# Fitting a helical minibinder to a Streptomyces HEAT repeat protein

This site posed a problem of mixed chemistry: its helices displayed leucine, isoleucine and alanine among acidic and basic side chains. Covering nonpolar surface is generally favorable, but stripping water from neighboring charges is costly unless they find new partners. The target was a HEAT repeat domain-containing protein from Streptomyces, and the design was a 63-residue minibinder. All structures and changes in binding described here were predicted, not measured.

Target sequence: MEYQKPELVTAEKAAVIFGSGQPREISETLIAASLNLQDREWVEKWLIHFTSHPDSDVRRAAALALGHLARLHRQVSREAVEAVRRLRDDQSLAGAAADALEDVEIFTREP

Starting binder: MLKELLGPKNEEEGKEAVRELLEDPKLKKYYKRRFAQYYVHILGMTEEEAEELFEEEIEEILS

The binder's third helix supplied most of the starting interface, with help from its N-terminal region. Each mutant was compared with the parent sequence, meaning the best design at that point. Residues belong to the binder unless identified as the target's.

## 1. Leu5→Phe, Tyr30→Phe, Arg34→Glu and Tyr39→Phe

Predicted binding was greatly reduced, and the mutant could not be placed reliably on the target. In the third helix, Arg34 had formed salt bridges with target Glu102 and Asp103, and Tyr30 had hydrogen-bonded to that same aspartate. Glutamate would bring like charges together, while phenylalanine lacks tyrosine's hydroxyl. Both were plausible causes, though neither was isolated.

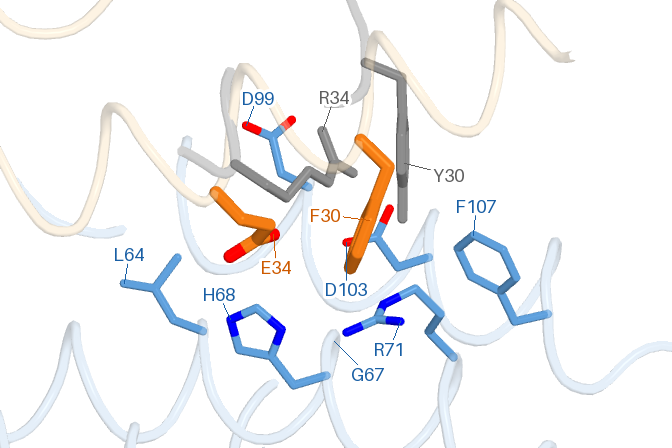
Tyr30→Phe and Arg34→Glu near target Asp99, Asp103 and Phe107, with old side chains gray, new ones orange and target residues blue. Each close-up shows one of several predicted models, with close polar atoms joined by dashes; the text follows the consensus of the predictions, so the two can differ.

## 2. Met1→Tyr, Tyr30→Lys and Met45→Val

The modelled interaction got weaker. At the N-terminus, Tyr1 kept methionine's contacts with target Pro6 and Leu35 and added a hydrogen bond to target His68. Loop residue 45 still touched target Tyr3. Lys30 formed salt bridges with target Glu102 and Asp103 but gave up tyrosine's packing against target Phe107. Meanwhile, Arg34 lost its bridge to target Glu102, so the new ion pairs may partly have displaced an existing one.

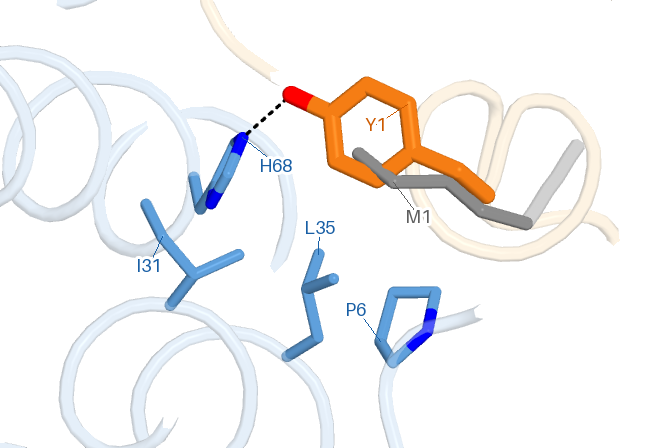
Met1→Tyr beside target Pro6, Ile31, Leu35 and His68.

## 3. Leu5→Met, Ala36→Ser and Tyr38→Val

Together these mutations improved predicted binding, and all were carried forward. In the first helix, Met5 retained the backbone hydrogen bond to target Arg71 and added packing against target Leu35 and His68, perhaps because its unbranched chain reached farther. In the third helix, Val38 kept contact with target Ile31 but released target Pro6, while nearby Ile42 gained target Glu28. Position 36 had no consistent partner before or after.

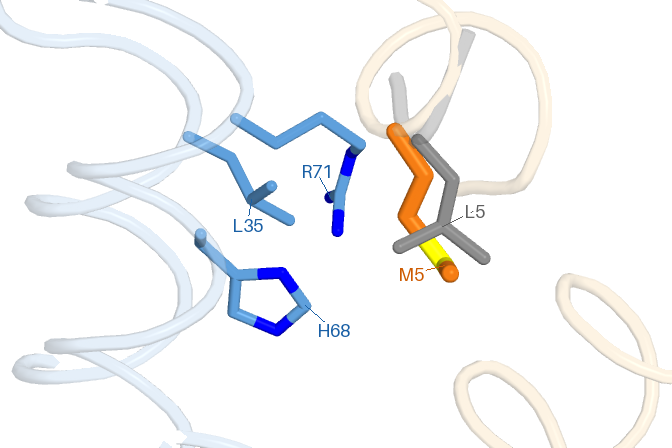
Leu5→Met with target Leu35, His68 and Arg71.

## 4. Glu4→Gln, Met5→Leu, Lys26→Glu and Leu43→Ile

By the model, this mutant was less likely to bind. Restoring Leu5 removed methionine's packing against target Leu35 and His68, and Gln4 traded contact with target Leu35 for a hydrogen bond to target Asn36. Ile43 preserved leucine's contacts, and position 26 stayed out of the interface. Thinner nonpolar coverage by the first helix was one possible explanation.

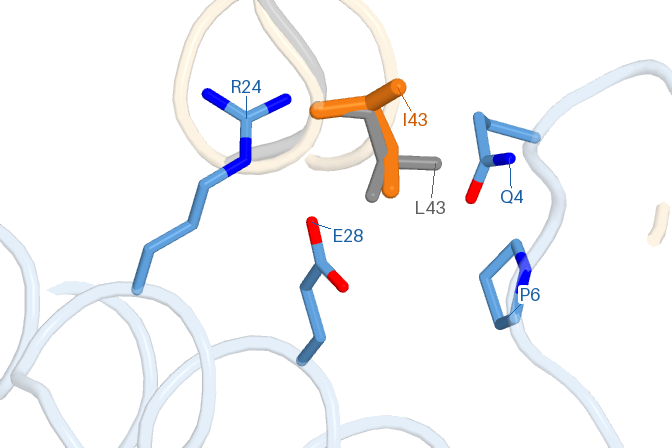
Leu43→Ile among target Gln4, Pro6, Arg24 and Glu28.

## 5. Tyr31→Asp

This single mutation was predicted to impair binding severely, leaving no dependable bound arrangement. Tyr31, in the third helix, had rested against target Arg71. Aspartate might look like a natural partner for arginine, but it is short and costly to desolvate. The position apparently needed the ring's broad surface, either for that contact or to support the binder's own fold.

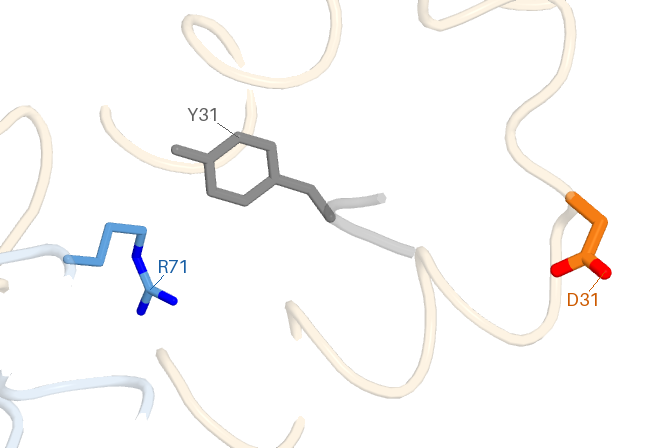
Tyr31→Asp beside target Arg71, with the mutant overlaid on the parent's pose.

## 6. Met5→His

Predicted binding was essentially unchanged. His5 kept the packing against target Leu35 and the backbone hydrogen bond to target Arg71. It lost target His68 but made a further hydrogen bond to the arginine, suggesting a roughly even exchange of packing for polar contact. The parent sequence kept Met5.

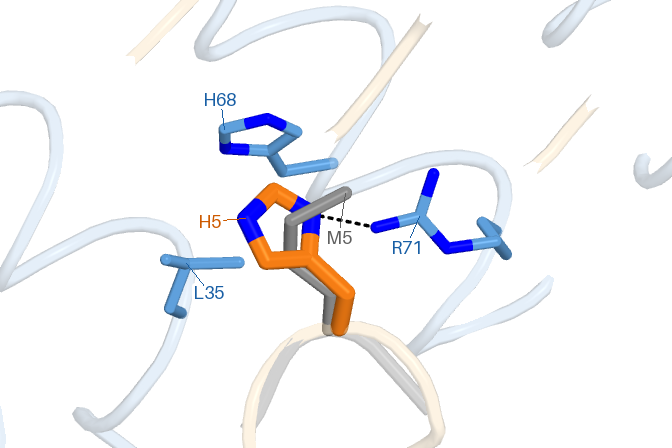
Met5→His near target Leu35, His68 and Arg71.

## 7. Arg34→Asn, Ile42→Val and Leu43→Phe

The modelled interaction became much weaker, and no trustworthy complex emerged. Neutral asparagine could not reproduce Arg34's salt bridges with target Glu102 and Asp103. Ile42 had nestled among target Ser27, Glu28, Ile31, Ala61 and Leu64, a pocket that valine might underfill. Leu43 had touched target Glu28, but the effect of replacing it could not be separated from the other mutations.

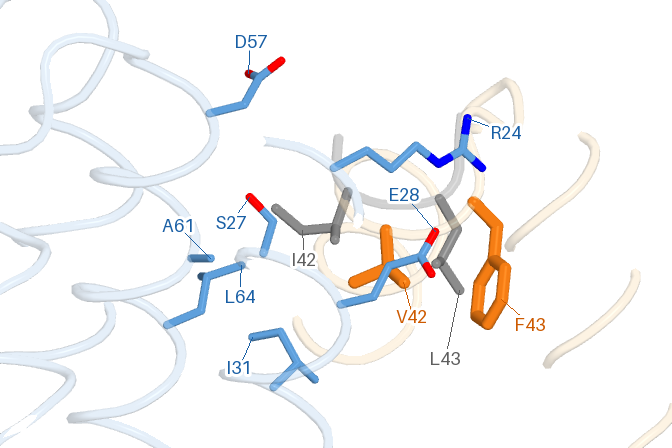
Ile42→Val and Leu43→Phe overlaid on the parent's pose, near target Arg24, Glu28, Ile31, Ala61 and Leu64.

## 8. Glu4→Gln, Ala17→Gly, Leu43→Phe and Met45→Tyr

The model rated this mutant more likely to bind, and it became the parent sequence. Phe43 kept leucine's contact with target Glu28 and backbone hydrogen bond to target Arg24, while also reaching target Gln4 and Pro6. Where Met45 had lacked a steady partner, Tyr45 lay against target Tyr3 and hydrogen-bonded to the backbone of target Gln4.

Binder Gln4 still touched target Leu35, and position 17 in the second helix remained outside the interface. The aromatic rings thus offered the likeliest explanation, and Phe43 was evidently tolerable with Arg34 and Ile42 intact.

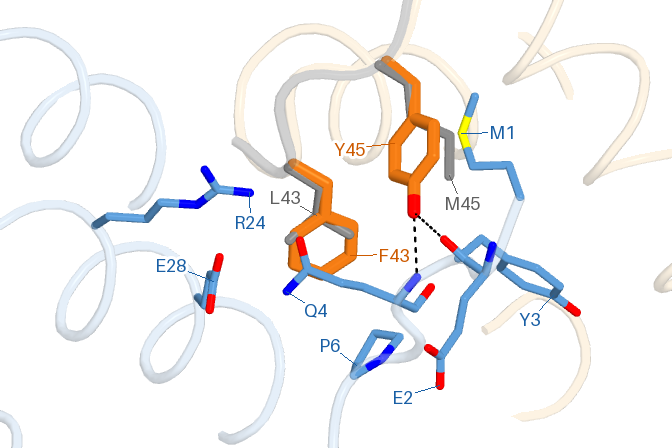
Leu43→Phe and Met45→Tyr with target Tyr3, Gln4, Pro6, Arg24 and Glu28.

## 9. Arg33→Asn, Tyr39→Met, Phe43→Ser and Tyr45→Trp

These mutations left predicted binding about the same and were not kept. Asn33 lost the salt bridge to target Asp99, Met39 only grazed target Tyr3, and Ser43 retained just the backbone hydrogen bond to target Arg24. Trp45 packed against target Met1 and Tyr3 without tyrosine's hydrogen bond. Either the larger ring compensated, or the lost contacts contributed little.

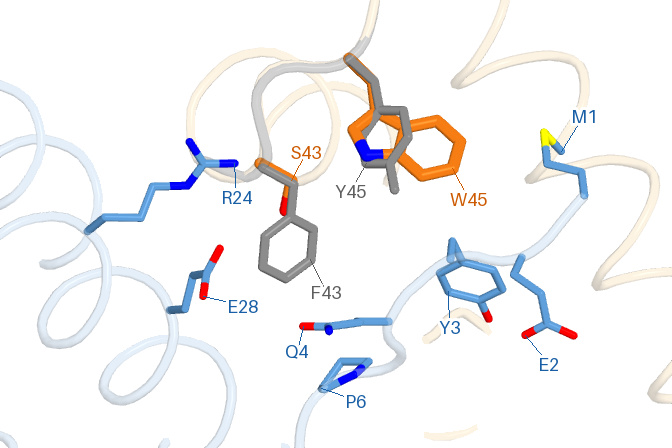
Tyr45→Trp and Phe43→Ser near target Met1, Tyr3, Gln4, Arg24 and Glu28.

## 10. Asp24→Asn

The modelled interaction held steady. Neither side chain at this loop position made lasting contact with the target, which probably explained why removing the charge mattered so little. Asp24 stayed.

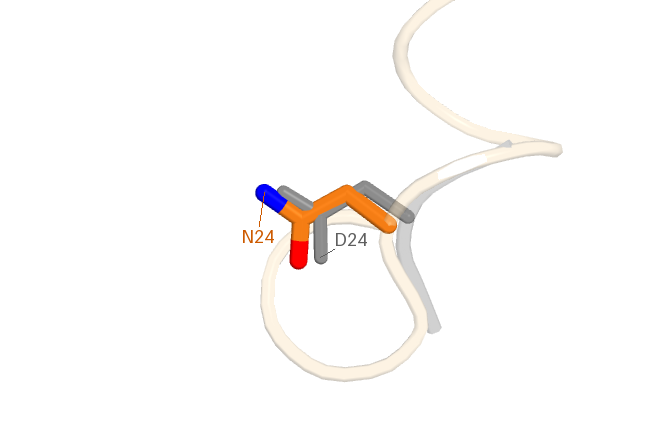
Asp24→Asn, with no target residue near enough to show.

## 11. Tyr30→Gln, Gln37→Val, Leu53→Lys and Glu57→Val

Predicted binding fell sharply, and the binder's placement became uncertain. Tyr30 had packed against target Arg71, Asp103 and Phe107, a surface that glutamine would struggle to cover. Valine could not replace Gln37's side-chain hydrogen bond to target Asp99. In the fourth helix, Lys53 put a charge where leucine had touched target Tyr3, whereas Glu57 had made only glancing contact. The new valines might also have destabilized their helices, so no single cause stood out.

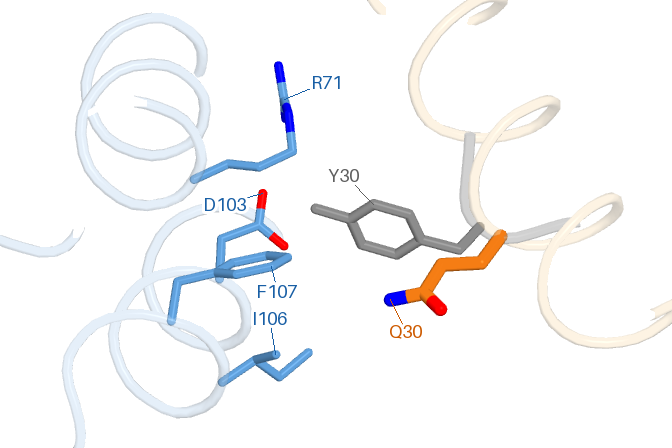
Tyr30→Gln superimposed on the parent's pose, with target Arg71, Asp103, Ile106 and Phe107.

## 12. Met5→Tyr, Ile42→Pro and Phe43→Asp

This mutant was far less likely to bind, by the model, and had no convincing docked structure. Proline lacks a backbone amide hydrogen and may have distorted the third helix where Ile42 had filled its pocket. Asp43 introduced an acid where phenylalanine had touched target Glu28, and Tyr5 added bulk where methionine had met target His68 and Arg71. Any of these could have contributed.

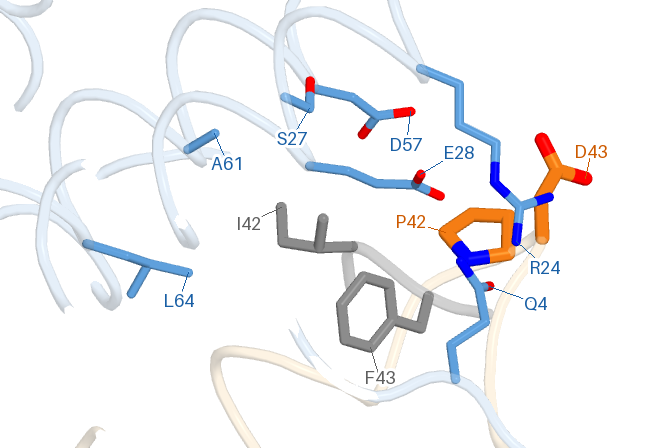
Ile42→Pro and Phe43→Asp laid over the parent's pose, near target Arg24, Ser27, Glu28, Ala61 and Leu64.

## 13. Val38→Tyr

Restoring the original tyrosine greatly reduced predicted binding. Tyr38 kept contact with target Ile31 and regained target Pro6, but Ile42, a helical turn away, lost its packing against target Glu28, Ile31 and Leu64. The large ring seemed to prop its neighbor out of the pocket. This isolated reversal suggested that Val38 had contributed to the gain in mutant 3.

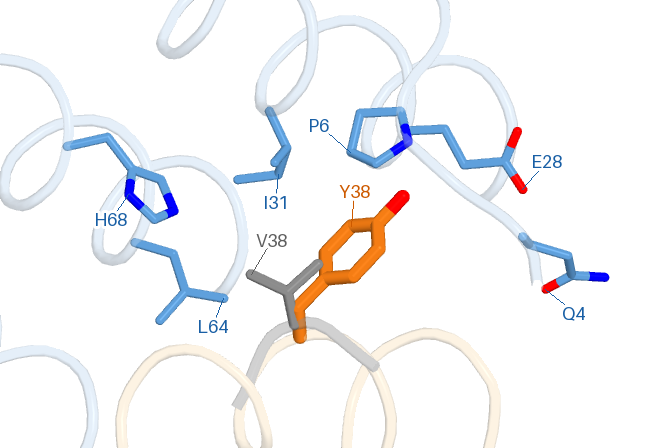
Val38→Tyr among target Pro6, Glu28, Ile31 and Leu64.

## 14. Tyr39→Gln

There was no appreciable change in predicted binding. Tyr39, in the third helix, had packed against target Tyr3 and Gln4 and hydrogen-bonded to the latter's backbone. Gln39 maintained none of this, and Phe43 also lost target Gln4. Those contacts appeared dispensable, although the parent sequence stayed as it was.

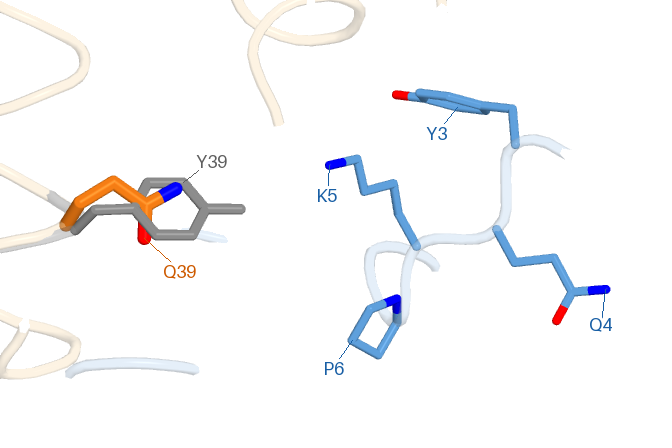
Tyr39→Gln beside target Tyr3, Gln4, Lys5 and Pro6.

## 15. Gln4→Glu, Val38→Phe, Phe43→Ser and Leu53→Tyr

This combination was predicted to impair binding heavily. Phe38 reached target Pro6 and Glu28 as well as Ile31, while Ile42 lost target Glu28 and Ile31, and Gln37 lost its hydrogen bond to target Asp99. Ser43 only brushed the target, and positions 4 and 53 kept their partners. The resemblance to mutant 13 pointed to crowding at position 38, though here it was not isolated.

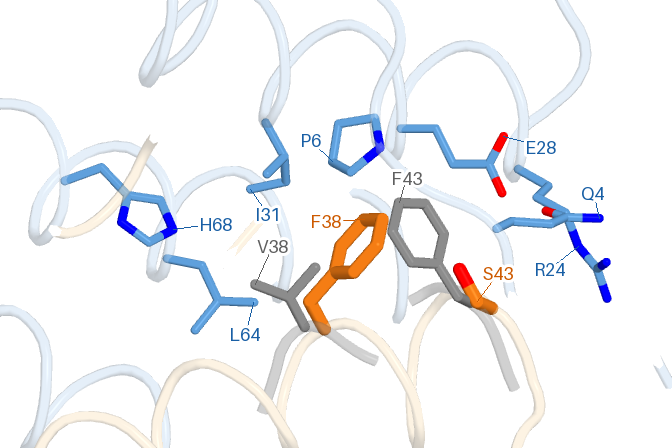
Phe43→Ser and Val38→Phe with target Pro6, Arg24, Glu28 and Ile31.

## 16. Tyr39→Lys

The modelled interaction got stronger, and Lys39 entered the parent sequence. Lysine gave up tyrosine's contacts with target Tyr3 and Gln4 without finding a stable partner. Phe43 also lost target Gln4 and Pro6, and Tyr45 lost target Tyr3. The contacts did not explain the gain. Since glutamine had made no difference, lysine's charge may have helped at a distance against this net acidic target.

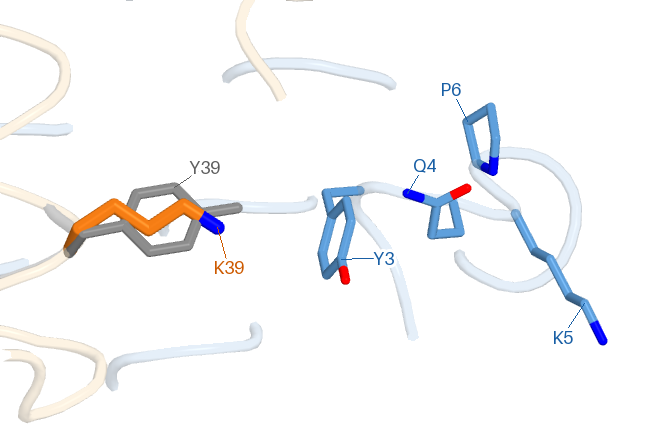
Tyr39→Lys near target Tyr3, Gln4, Lys5 and Pro6.

## 17. Tyr30→Arg

A large drop in predicted binding followed, and Tyr30 was retained. Arg30 touched target Ile106 and Phe107 but lost tyrosine's packing against target Arg71 and Asp103, along with the hydrogen bond to that aspartate. A ring bearing a hydroxyl apparently suited this mixed surface better than a flexible cation, which target Arg71 may also have repelled.

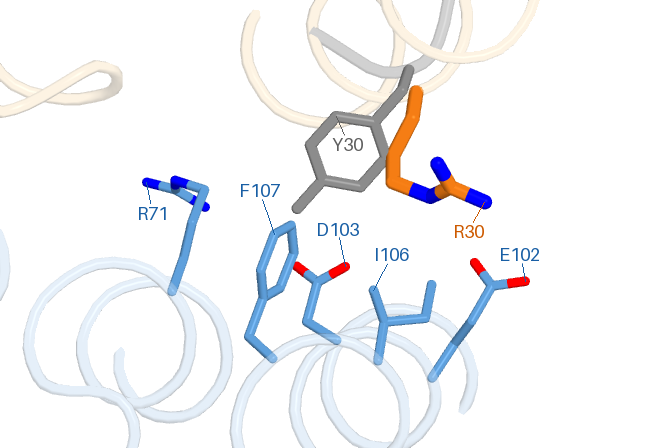
Tyr30→Arg with target Arg71, Glu102, Asp103, Ile106 and Phe107.

## The resulting design and what the target favored

Mutant 16 was the best overall, with a confidently modelled interface and much better predicted binding than the starting design. It carried Glu4→Gln, Leu5→Met, Ala17→Gly, Ala36→Ser, Tyr38→Val, Tyr39→Lys, Leu43→Phe and Met45→Tyr.

Final binder: MLKQMLGPKNEEEGKEGVRELLEDPKLKKYYKRRFSQVKVHIFGYTEEEAEELFEEEIEEILS

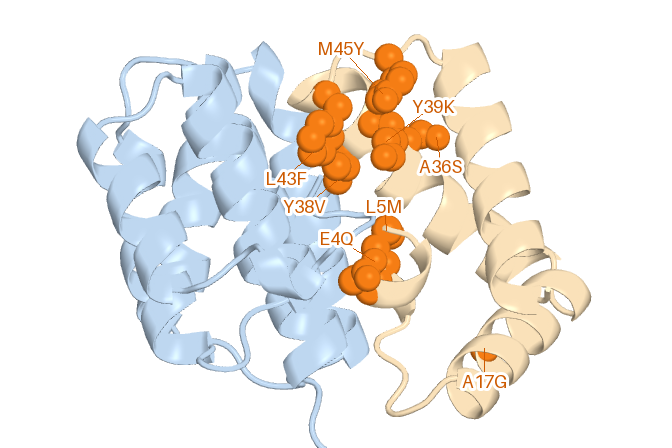
The final complex, with the target pale blue, the binder pale orange and side chains that differ from the start as orange spheres.

The predictions favored a third helix with compact nonpolar residues at one end: Val38 against target Ile31, leaving room for Ile42 to settle beside target Ala61 and Leu64. At the other end, they favored Tyr30 and Tyr31 against target Arg71, with Tyr30 also engaging target Asp103 and Phe107. Between these, cationic Arg34 and hydrogen-bonding Gln37 served the acidic patch of target Asp99, Glu102 and Asp103, though neither was mutated alone.

The edges were more forgiving. Methionine or histidine suited position 5, lysine was preferred at 39, and Arg33 seemed replaceable. Aromatics at 43 and 45 accompanied a predicted gain without proving essential. The predictions argued against a bulky ring at 38 and against swapping Tyr30 or Tyr31 for the charged residues tried. With less certainty, because the mutations came in groups, they also disfavored removing the positive charge at 34 or putting valine or proline at 42.